The target, a RING-type domain-containing protein: MLELRPNCEACDKDLPPSATEACICSYECTFCRSCVENVLNNVCPNCGGGFTSRPVRPATAHRQNTSLQHQPASTKRVHTPYTLAELKAFSDSLKDIAPQAR

The starting binder, a nanobody: QWQLVESGGGLVQAGGSLRLSCTASGRIDSIIIMGWYRQTAGNEREWVAFILGRFLTEYADSVKGRFTISRDNAKNTVYLQMNSLKPEDTAVYYCARIERWRGLEPEDVYWGQGTPVTVSS

Backbone model:
């Protein structure tokens, strides 16, 4: 099940479940769209893959047992272990290769 | 209209400390990379420290372990704590807002007015 994480790993911006600017990689690492575009250049620092927009989990159960109340978001904040220079060096190594060719 | 105002510069003895402040006229979002540069007469501005968010920092080798960059978004302020100052730290210090990076180089850098720091031996 998709884990809804509370923050951007790079800039620490809050990304509540309703946020439309949250992006995820294939391993669910979570960054805001501004960091994905301006710092990471669509390269996840943890796996090298690209990002997609994180889907929103409904607050209301429109079907039985499916909502934020039934499957709560994560409260565990994660921060990137990499320095700013390391993030940029890694993104530069892959940014000119389409995600499907990586 | 974004404006950056530096303060906290002055004269200090070698081994001393100073804390520089940079206050922005607009809100500092966590996504904006803020930094400090310094410049001596006749030389290019050189990078000192960068910060993205509260935790993602980077320092020039010449200042690692002595300088600490931090930010308080509620006050629209970025700080540079300078400890164990040396005469070679004498420069005009500039606060910078960096909109993007190209490769390992910052792009679209916006400057403050500068605050002079003099470290006497």
């Amino acid at each position: 099940m998709l884990e809804l994480r509370p923050n951007c790993e790079a800039c620490d911006k809050d990304l509540p479940p309703s946020a439309t600017e949250a992006c995820i990689c294939s391993y669910e690492c979570t960054f805001c769209r501004s960091c994905v575009e301006n710092v990471l250049n669509n390269v996840c620092p943890n796996c090298g893959g690209g990002f997609t927009s994180r889907p929103v989990r409904p607050a209301t159960a429109h079907r039985q047992n499916t909502s934020l109340q039934h499957q709560p978001a994560s409260t565990k904040r994660v921060h990137t272990p990499y320095t700013l220079a390391e993030l940029k060096a890694f993104s530069d190594s892959l940014k000119d290769i389409a995600p499907q060719a990586r | 209209q974004w404006q950056l105002v530096e303060s906290g510069g002055g004269l200090v003895q070698a081994g001393g400390s100073l804390r520089l402040s940079c206050t922005a006229s607009g809100r500092i979002d966590s996504i904006i990379i803020m930094g400090w540069y310094r410049q001596t007469a006749g030389n290019e501005r050189e990078w000192v420290a960068f910060i993205l968010g509260r935790f993602l920092t980077e320092y020039a080798d010449s200042v690692k372990g002595r300088f600490t960059i931090s930010r308080d978004n509620a006050k629209n302020t970025v700080y540079l704590q300078m400890n164990s100052l040396k005469p070679e730290d004498t420069a005009v210090y500039y606060c910078a807002r960096i909109e993007r990076w190209r490769g390992l180089e910052p792009e679209d850098v916006y400057w403050g007015q500068g605050t002079p720091v003099t470290v006497s031996s």

The site combines target loop residues Ala10 to Lys13, strand residue Cys32, helical residues between Ser34 and Val39, and a loop and helix spanning His79 to Lys88. Residues are numbered sequentially along each chain, without an antibody numbering scheme. Every structure and binding outcome here is computed rather than measured.

## Candidate 1

Problem. Binder Leu52, in CDR2, rests against target Ala10, Cys11 and Val39, while binder Glu58 hydrogen-bonds to target Thr83 and contacts Leu84 and Ala85. Is complex formation favoured or disfavoured by L52Y/E58Y?

Solution. Strongly disfavoured in the prediction, so the starting design remains the current lead. No reliable binding arrangement emerges. The tyrosines may be too bulky, but their effects cannot be separated.

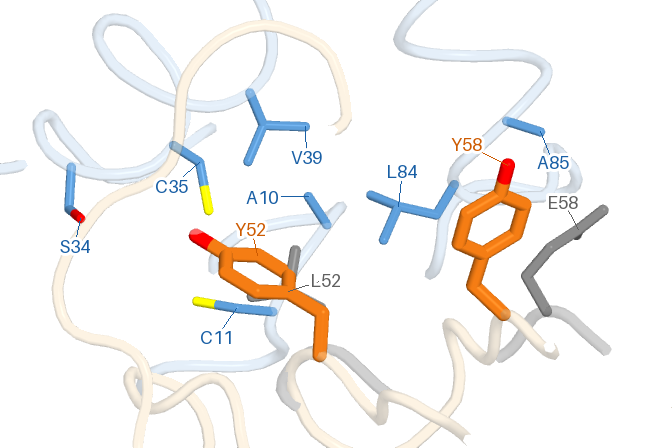
L52Y/E58Y, with old side chains gray, new ones orange and target residues blue, including Ala10, Cys11, Val39 and Leu84. Throughout, dashed lines are the polar contacts of just the one model drawn; the text follows the consensus of the predictions, so the two can differ.

## Candidate 2

Problem. Binder Gly53 only grazes target Cys11. Does G53W render the binder less effective?

Solution. No; it is predicted to be about equally effective, and the lead is unchanged. Trp53 lies against target Cys11 and Lys13, and binder Ile32 and Arg54 gain contacts, while binder Leu56 loses target Thr83. There seems to be room for a large ring, but little reward.

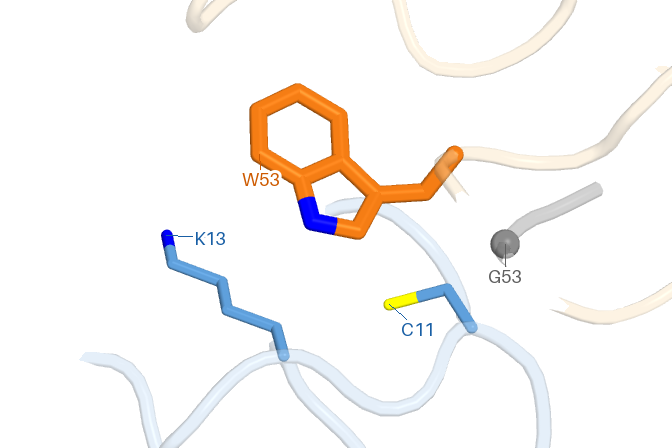
G53W beside target Cys11 and Lys13.

## Candidate 3

Problem. Binder Glu58 meets target Thr83, Leu84 and Ala85. Does E58R undermine what the current lead already does well?

Solution. Yes, predicted binding suffers severely, and Glu58 stays. The binder cannot be placed with confidence. A target helix begins at Leu84, and the exposed backbone NH groups at a helix start generally suit a negative charge, so arginine is probably a poor match.

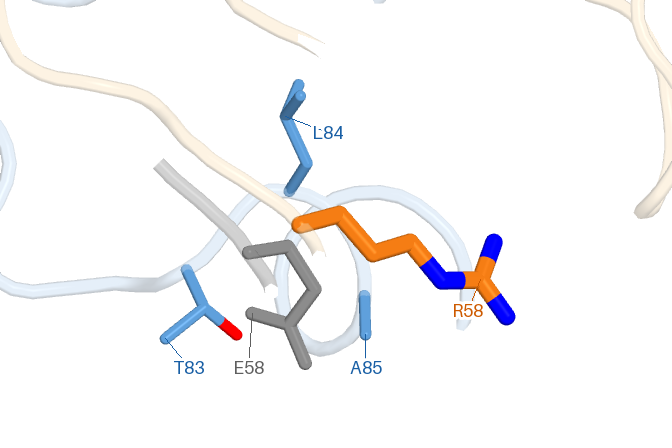
E58R beside target Thr83, Leu84 and Ala85.

## Candidate 4

Problem. Binder Leu52 covers target Ala10, Cys11 and Val39, and binder Gly53 brushes that cysteine. Does L52E/G53F favour or disfavour complex formation?

Solution. It is computed to disfavour it greatly and is dropped. No dependable complex is available to inspect. Since position 53 tolerates tryptophan, suspicion falls on placing glutamate against a nonpolar patch, though L52E is not tested alone.

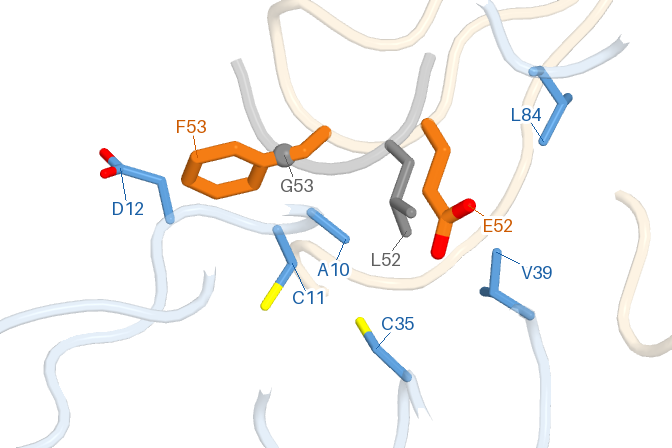
L52E/G53F with target residues including Ala10, Cys11, Asp12 and Val39.

## Candidate 5

Problem. Binder Leu52 sits on the same patch, and binder Leu104, in CDR3, leans on target Lys88. Does L52I/L104N make the binder less effective?

Solution. Yes, less effective by prediction, so both leucines stay. The binder's placement is uncertain. Isoleucine branches nearer the backbone and may fit poorly, or asparagine may forfeit a nonpolar contact.

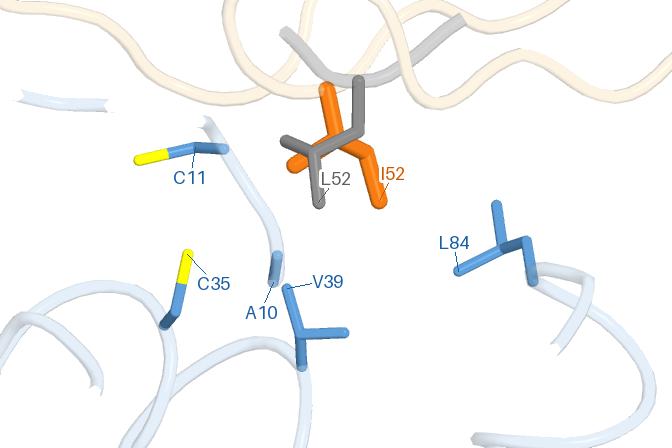
L52I among target Ala10, Cys11, Cys35, Val39 and Leu84.

## Candidate 6

Problem. Binder Gly103 scarcely reaches target Lys88. Does G103W undermine the current lead?

Solution. Yes, it undermines modelled binding and is set aside. Trp103 contacts target Val39, Asn41, Lys88 and Ser91, but binder Trp101 loses its packing against target Leu84. The new ring may gain its contacts at the expense of a more valuable one.

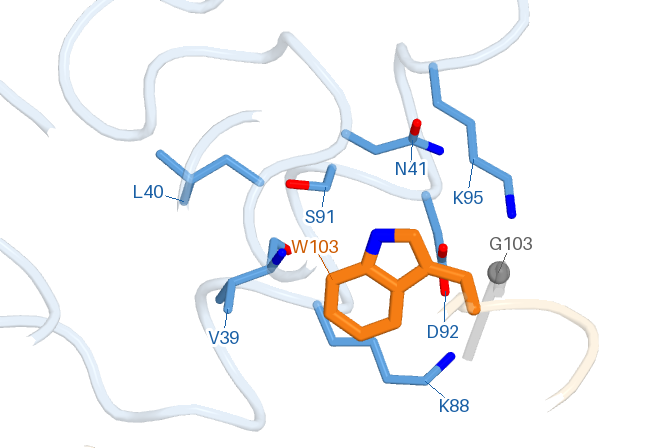
G103W, with the old binder laid onto the new pose, near target Val39, Asn41, Lys88 and Ser91.

## Candidate 7

Problem. Binder Glu99, in CDR3, makes only glancing contact with target Asn38. Is complex formation favoured or disfavoured by E99D?

Solution. Favoured in the prediction, and this becomes the current lead. Asp99 still hardly meets the target, but binder Glu58 gains a hydrogen bond to the backbone of target Leu84. The shorter acid may help the binder settle indirectly; its own contacts do not explain the gain.

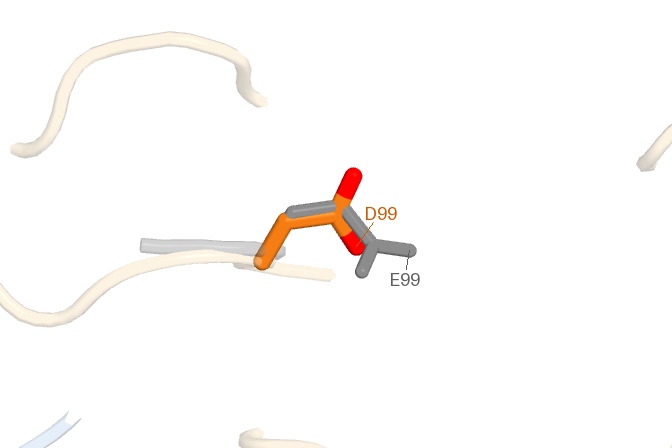
E99D, with no target residue close enough to be drawn.

## Candidate 8

Problem. Binder Leu56 now nestles among target Ala10, Thr80, Thr83 and Leu84. Binder Glu58 hydrogen-bonds to target Thr83 and the backbone of Leu84 and Ala85. Does L56Y/E58Q render the binder less effective?

Solution. Yes, it is expected to be far less effective, and neither substitution is kept. No trustworthy arrangement results. Tyrosine may crowd its recess, and glutamine removes the charge facing the helix start; either could be responsible.

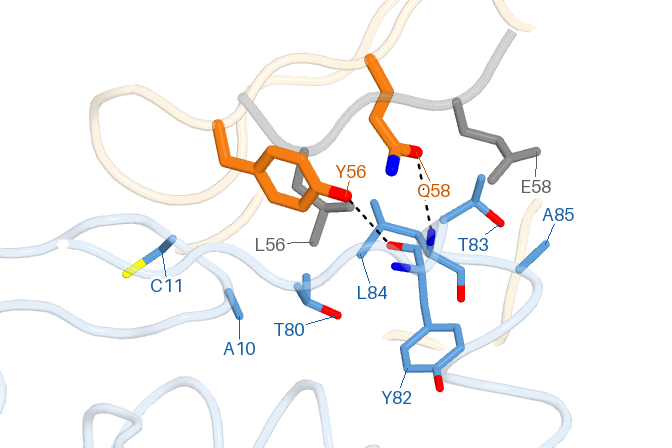
L56Y/E58Q with target residues including Ala10, Thr80, Thr83, Leu84 and Ala85.

## Candidate 9

Problem. Binder Ser30, in CDR1, lightly touches target Cys11 and Lys13. Does S30G undermine what the current lead does well?

Solution. Yes, predicted binding worsens, so serine stays. Gly30 has no consistent target contact. Binder Ile32 and Phe50 gain contacts, but Ile31 and Leu56 lose some, and binder Arg54 approaches the like-charged target Arg77. Glycine's flexibility may let the interface shift.

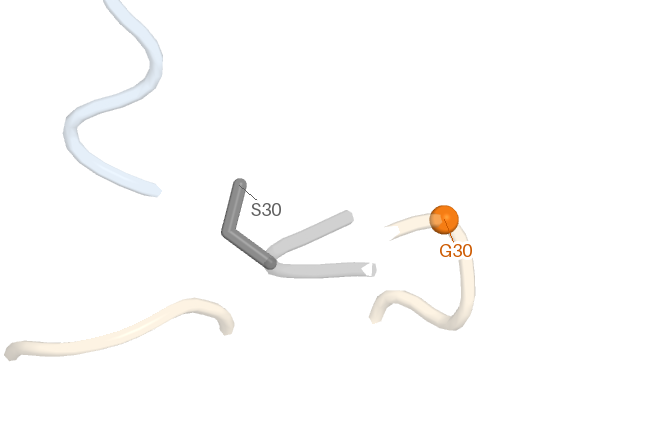
S30G, with the old binder laid onto the new pose and no target residue near enough to draw.

## Candidate 10

Problem. Binder Ile31 rests on target Ser34, and binder Asp99 skims target Asn38. Is complex formation favoured or disfavoured by I31V/D99L?

Solution. Disfavoured, as computed, and the lead stands. Val31 keeps the serine contact, while Leu99 finds no steady partner. Binder Ser30 and Arg102 actually gain contacts, so the interface offers no clear explanation. Losing the acid may alter CDR3's shape, but valine could also contribute.

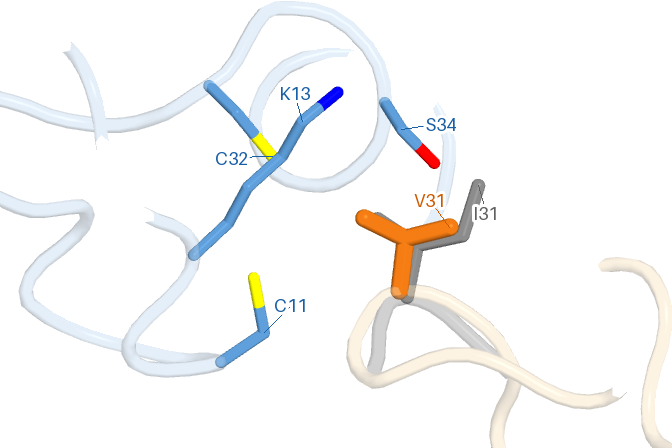
I31V near target Cys11, Lys13, Cys32 and Ser34.

## Candidate 11

Problem. Binder Glu58 hydrogen-bonds to target Thr83, Leu84 and Ala85. Binder Trp101 lies against target Leu84, hydrogen-bonds to its backbone, and pairs backbone to backbone with target Asn38. Does E58S/W101I leave the binder less effective?

Solution. Yes, far less effective in the prediction, and it is discarded. Ser58 merely contacts target Leu84. Ile101 keeps the bond to target Asn38 and touches Val39, Leu84 and Lys88. The hydrogen bonds lost from both positions probably matter more than this packing.

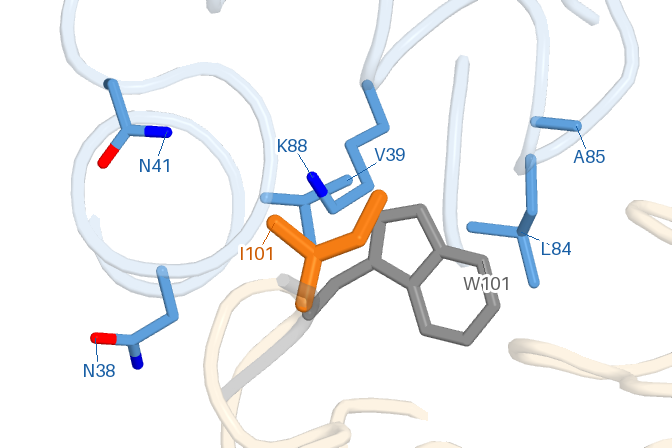
W101I with target residues including Asn38, Val39, Leu84 and Lys88.

## Candidate 12

Problem. Binder Thr57 has marginal contact with target Thr83. Does T57I undermine the current lead?

Solution. No, it keeps pace in modelled binding, though it is not carried forward. Ile57 makes no lasting target contact, suggesting that this side chain matters little to the interface.

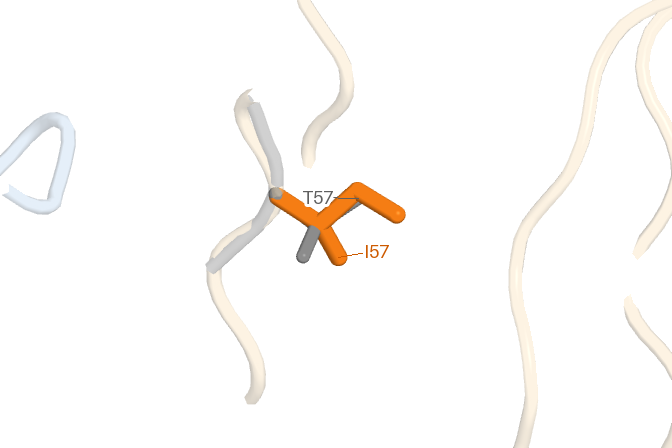
T57I, with no target residue within drawing range.

## Candidate 13

Problem. Binder Trp101 bridges target Asn38 and Leu84. Does W101L favour or disfavour complex formation?

Solution. It is predicted to disfavour it, so tryptophan stays. Leu101 still touches target Leu84, but both hydrogen bonds to the target backbone disappear. Nonpolar character alone seems insufficient: tryptophan also offers a broad ring and an NH donor.

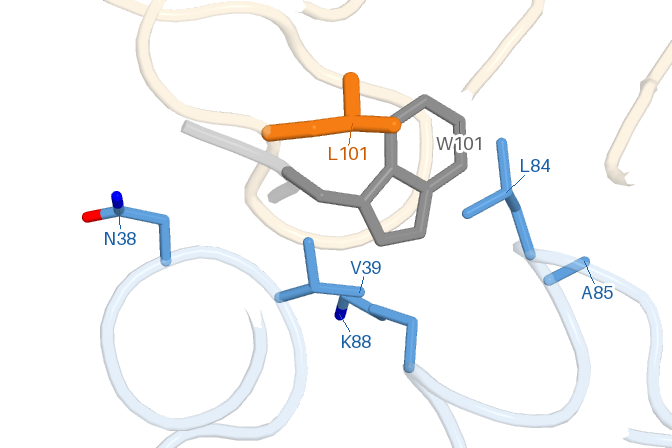
W101L among target Asn38, Val39, Leu84, Ala85 and Lys88.

## Candidate 14

Problem. Binder Trp101 forms that same bridge, and binder Leu104 now rests on target Ala85. Does W101F/L104G render the binder less effective?

Solution. Yes, less effective as modelled, and the lead holds. Phe101 contacts target Leu84 without hydrogen bonds, Gly104 only grazes target Lys88, and binder Glu58 loses its bond to the target Leu84 backbone. This fits a role for tryptophan's NH, although removing the leucine may also cost something.

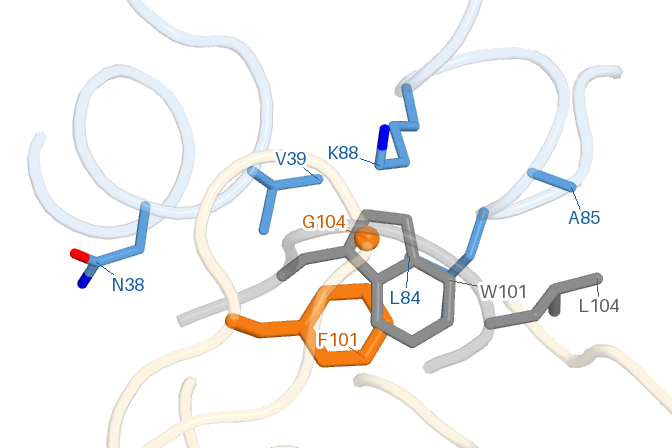
W101F/L104G near target Asn38, Val39, Leu84, Ala85 and Lys88.

## Candidate 15

Problem. Binder Leu56 contacts target Ala10, Thr80, Thr83 and Leu84. Does L56T undermine what the current lead already does well?

Solution. No, it builds on it in the prediction and becomes the lead, retaining E99D. Thr56 hydrogen-bonds to the backbone of target Ala10 while still touching Thr80 and Leu84. Binder Thr57 gains a backbone bond with target Leu84, and binder Ser30 and Glu58 settle against target Cys11 and Ala85, respectively. A smaller side chain with a hydroxyl probably lets CDR2 sit closer while satisfying a polar backbone group.

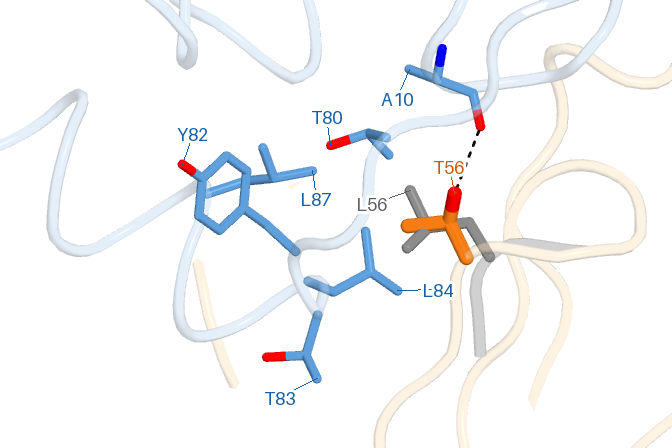
L56T with target residues including Ala10, Thr80, Thr83 and Leu84.

## Candidate 16

Problem. Binder Ser30 lies against target Cys11, which binder Gly53 just brushes. Is complex formation favoured or disfavoured by S30W/G53W?

Solution. Heavily disfavoured by prediction, so the pair is dropped. No convincing complex emerges. G53W alone is tolerated in the starting design, which suggests that Trp30, or two large rings competing near one target loop, causes the trouble.

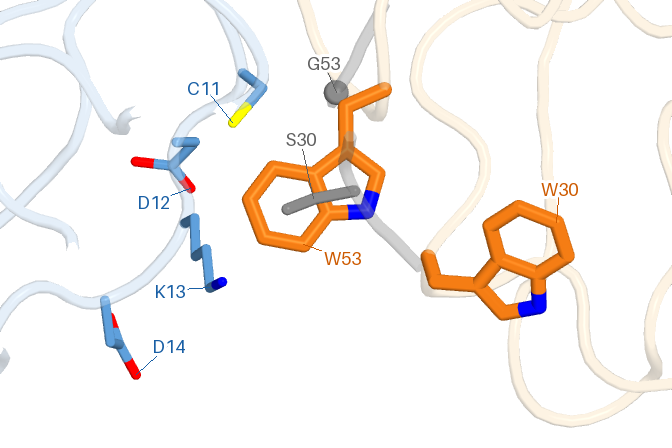
S30W/G53W beside target Cys11, Asp12, Lys13 and Asp14.

## Candidate 17

Problem. Binder Glu58 hydrogen-bonds to target Thr83 and the backbone of Ala85. Does E58N make the binder less effective?

Solution. Yes, it is computed to be less effective, and glutamate stays. Asn58 keeps the bond to target Thr83 and contact with Ala85, but loses the backbone bond. Being shorter and neutral, it probably caps the helix start less well.

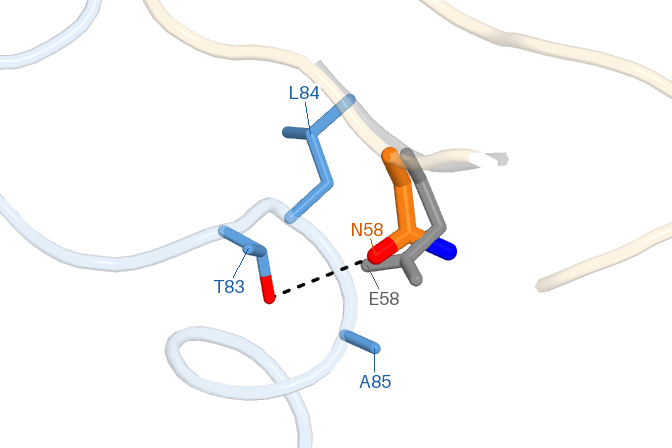
E58N beside target Thr83, Leu84 and Ala85.

## Candidate 18

Problem. Binder Ile31 contacts target Ser34, and binder Arg102 hardly reaches target Lys88. Does I31A/R102E undermine the current lead?

Solution. No, it builds on the lead's predicted binding, and both substitutions are carried forward. Ala31 contacts target Cys11, and binder Asp29 gains a salt bridge with target Lys13. Binder Leu52 and Leu104 pick up target Cys35 and Ala85, respectively, though binder Thr57 loses its backbone bond. Alanine may let CDR1 move closer. Glu102 remains peripheral but may ease repulsion with target Lys88. Neither can be credited alone.

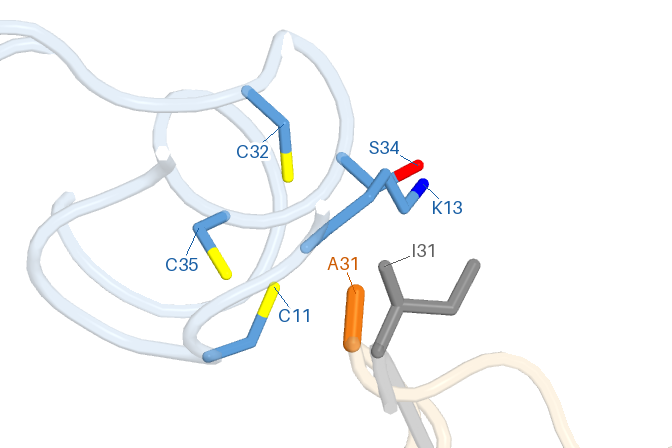
I31A near target Cys11, Lys13, Cys32, Ser34 and Cys35.

## Candidate 19

Problem. Binder Phe55 lies across target Asp12 and His79, and binder Leu104 meets target Ala85. Is complex formation favoured or disfavoured by F55S/L104I?

Solution. Disfavoured in the prediction, leaving the lead unchanged. Ser55 only skims target His79, and Ile104 has no steady contact. Binder Asp29 loses its salt bridge, binder Ala31 shifts from target Cys11 to Ser34, and binder Arg54 nears target Arg77. Lost packing at either substituted position may let the binder slip.

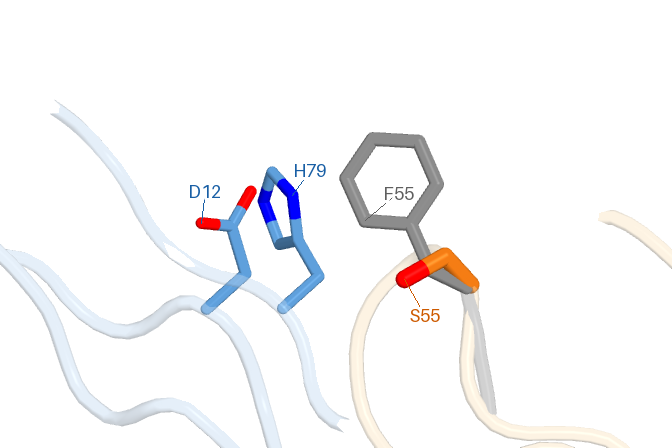
F55S beside target Asp12 and His79.

## What this target wants

The best design overall is candidate 18, which carries I31A/L56T/E99D/R102E and is predicted to bind far better than the start, with a confidently modelled interface.

Its sequence: QWQLVESGGGLVQAGGSLRLSCTASGRIDSAIIMGWYRQTAGNEREWVAFILGRFTTEYADSVKGRFTISRDNAKNTVYLQMNSLKPEDTAVYYCARIDRWEGLEPEDVYWGQGTPVTVSS

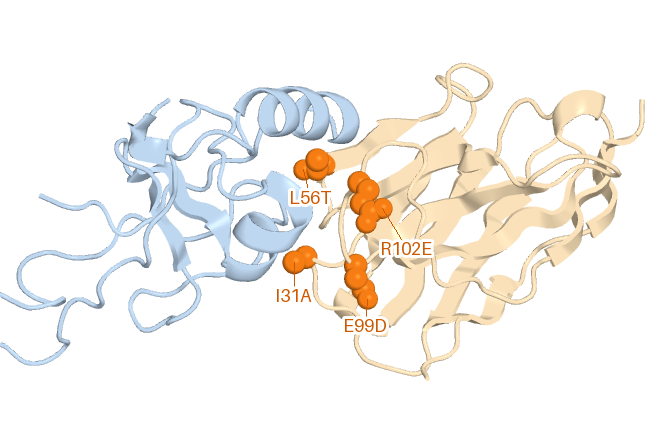
The whole final complex, with the target pale blue, the binder pale orange and side chains that differ from the start as orange spheres.

The predictions favour an interface carried by binder positions 52, 56, 58 and 101, all meeting target Leu84. Position 52 suits leucine, whose nonpolar side chain also covers target Ala10, Cys11, Cys35 and Val39. Position 56 suits a small threonine that bonds to the target Ala10 backbone. Position 58 suits glutamate, with the reach and charge to cap the helix beside target Thr83. Position 101 suits tryptophan, which combines packing with hydrogen bonding.

Around this core, the favoured binder keeps Ser30, Phe55 and Leu104 against the target, with salt bridges from its Asp29 and Arg54 to target Lys13 and Asp12, respectively. Aspartate is preferred at binder position 99, and Ala31 and Glu102 are supported as a pair.

The predictions argue against replacing binder Glu58 or Trp101, placing glycine at 30, or adding tryptophan at 103. Every candidate that replaces binder Leu52 also fares worse, though each carries a second substitution. Tryptophan at 53 and isoleucine at 57 are each tolerated without benefit. Extra contacts alone do not improve modelled binding; a close fit that preserves the hydrogen bonds to the target backbone appears to count for more.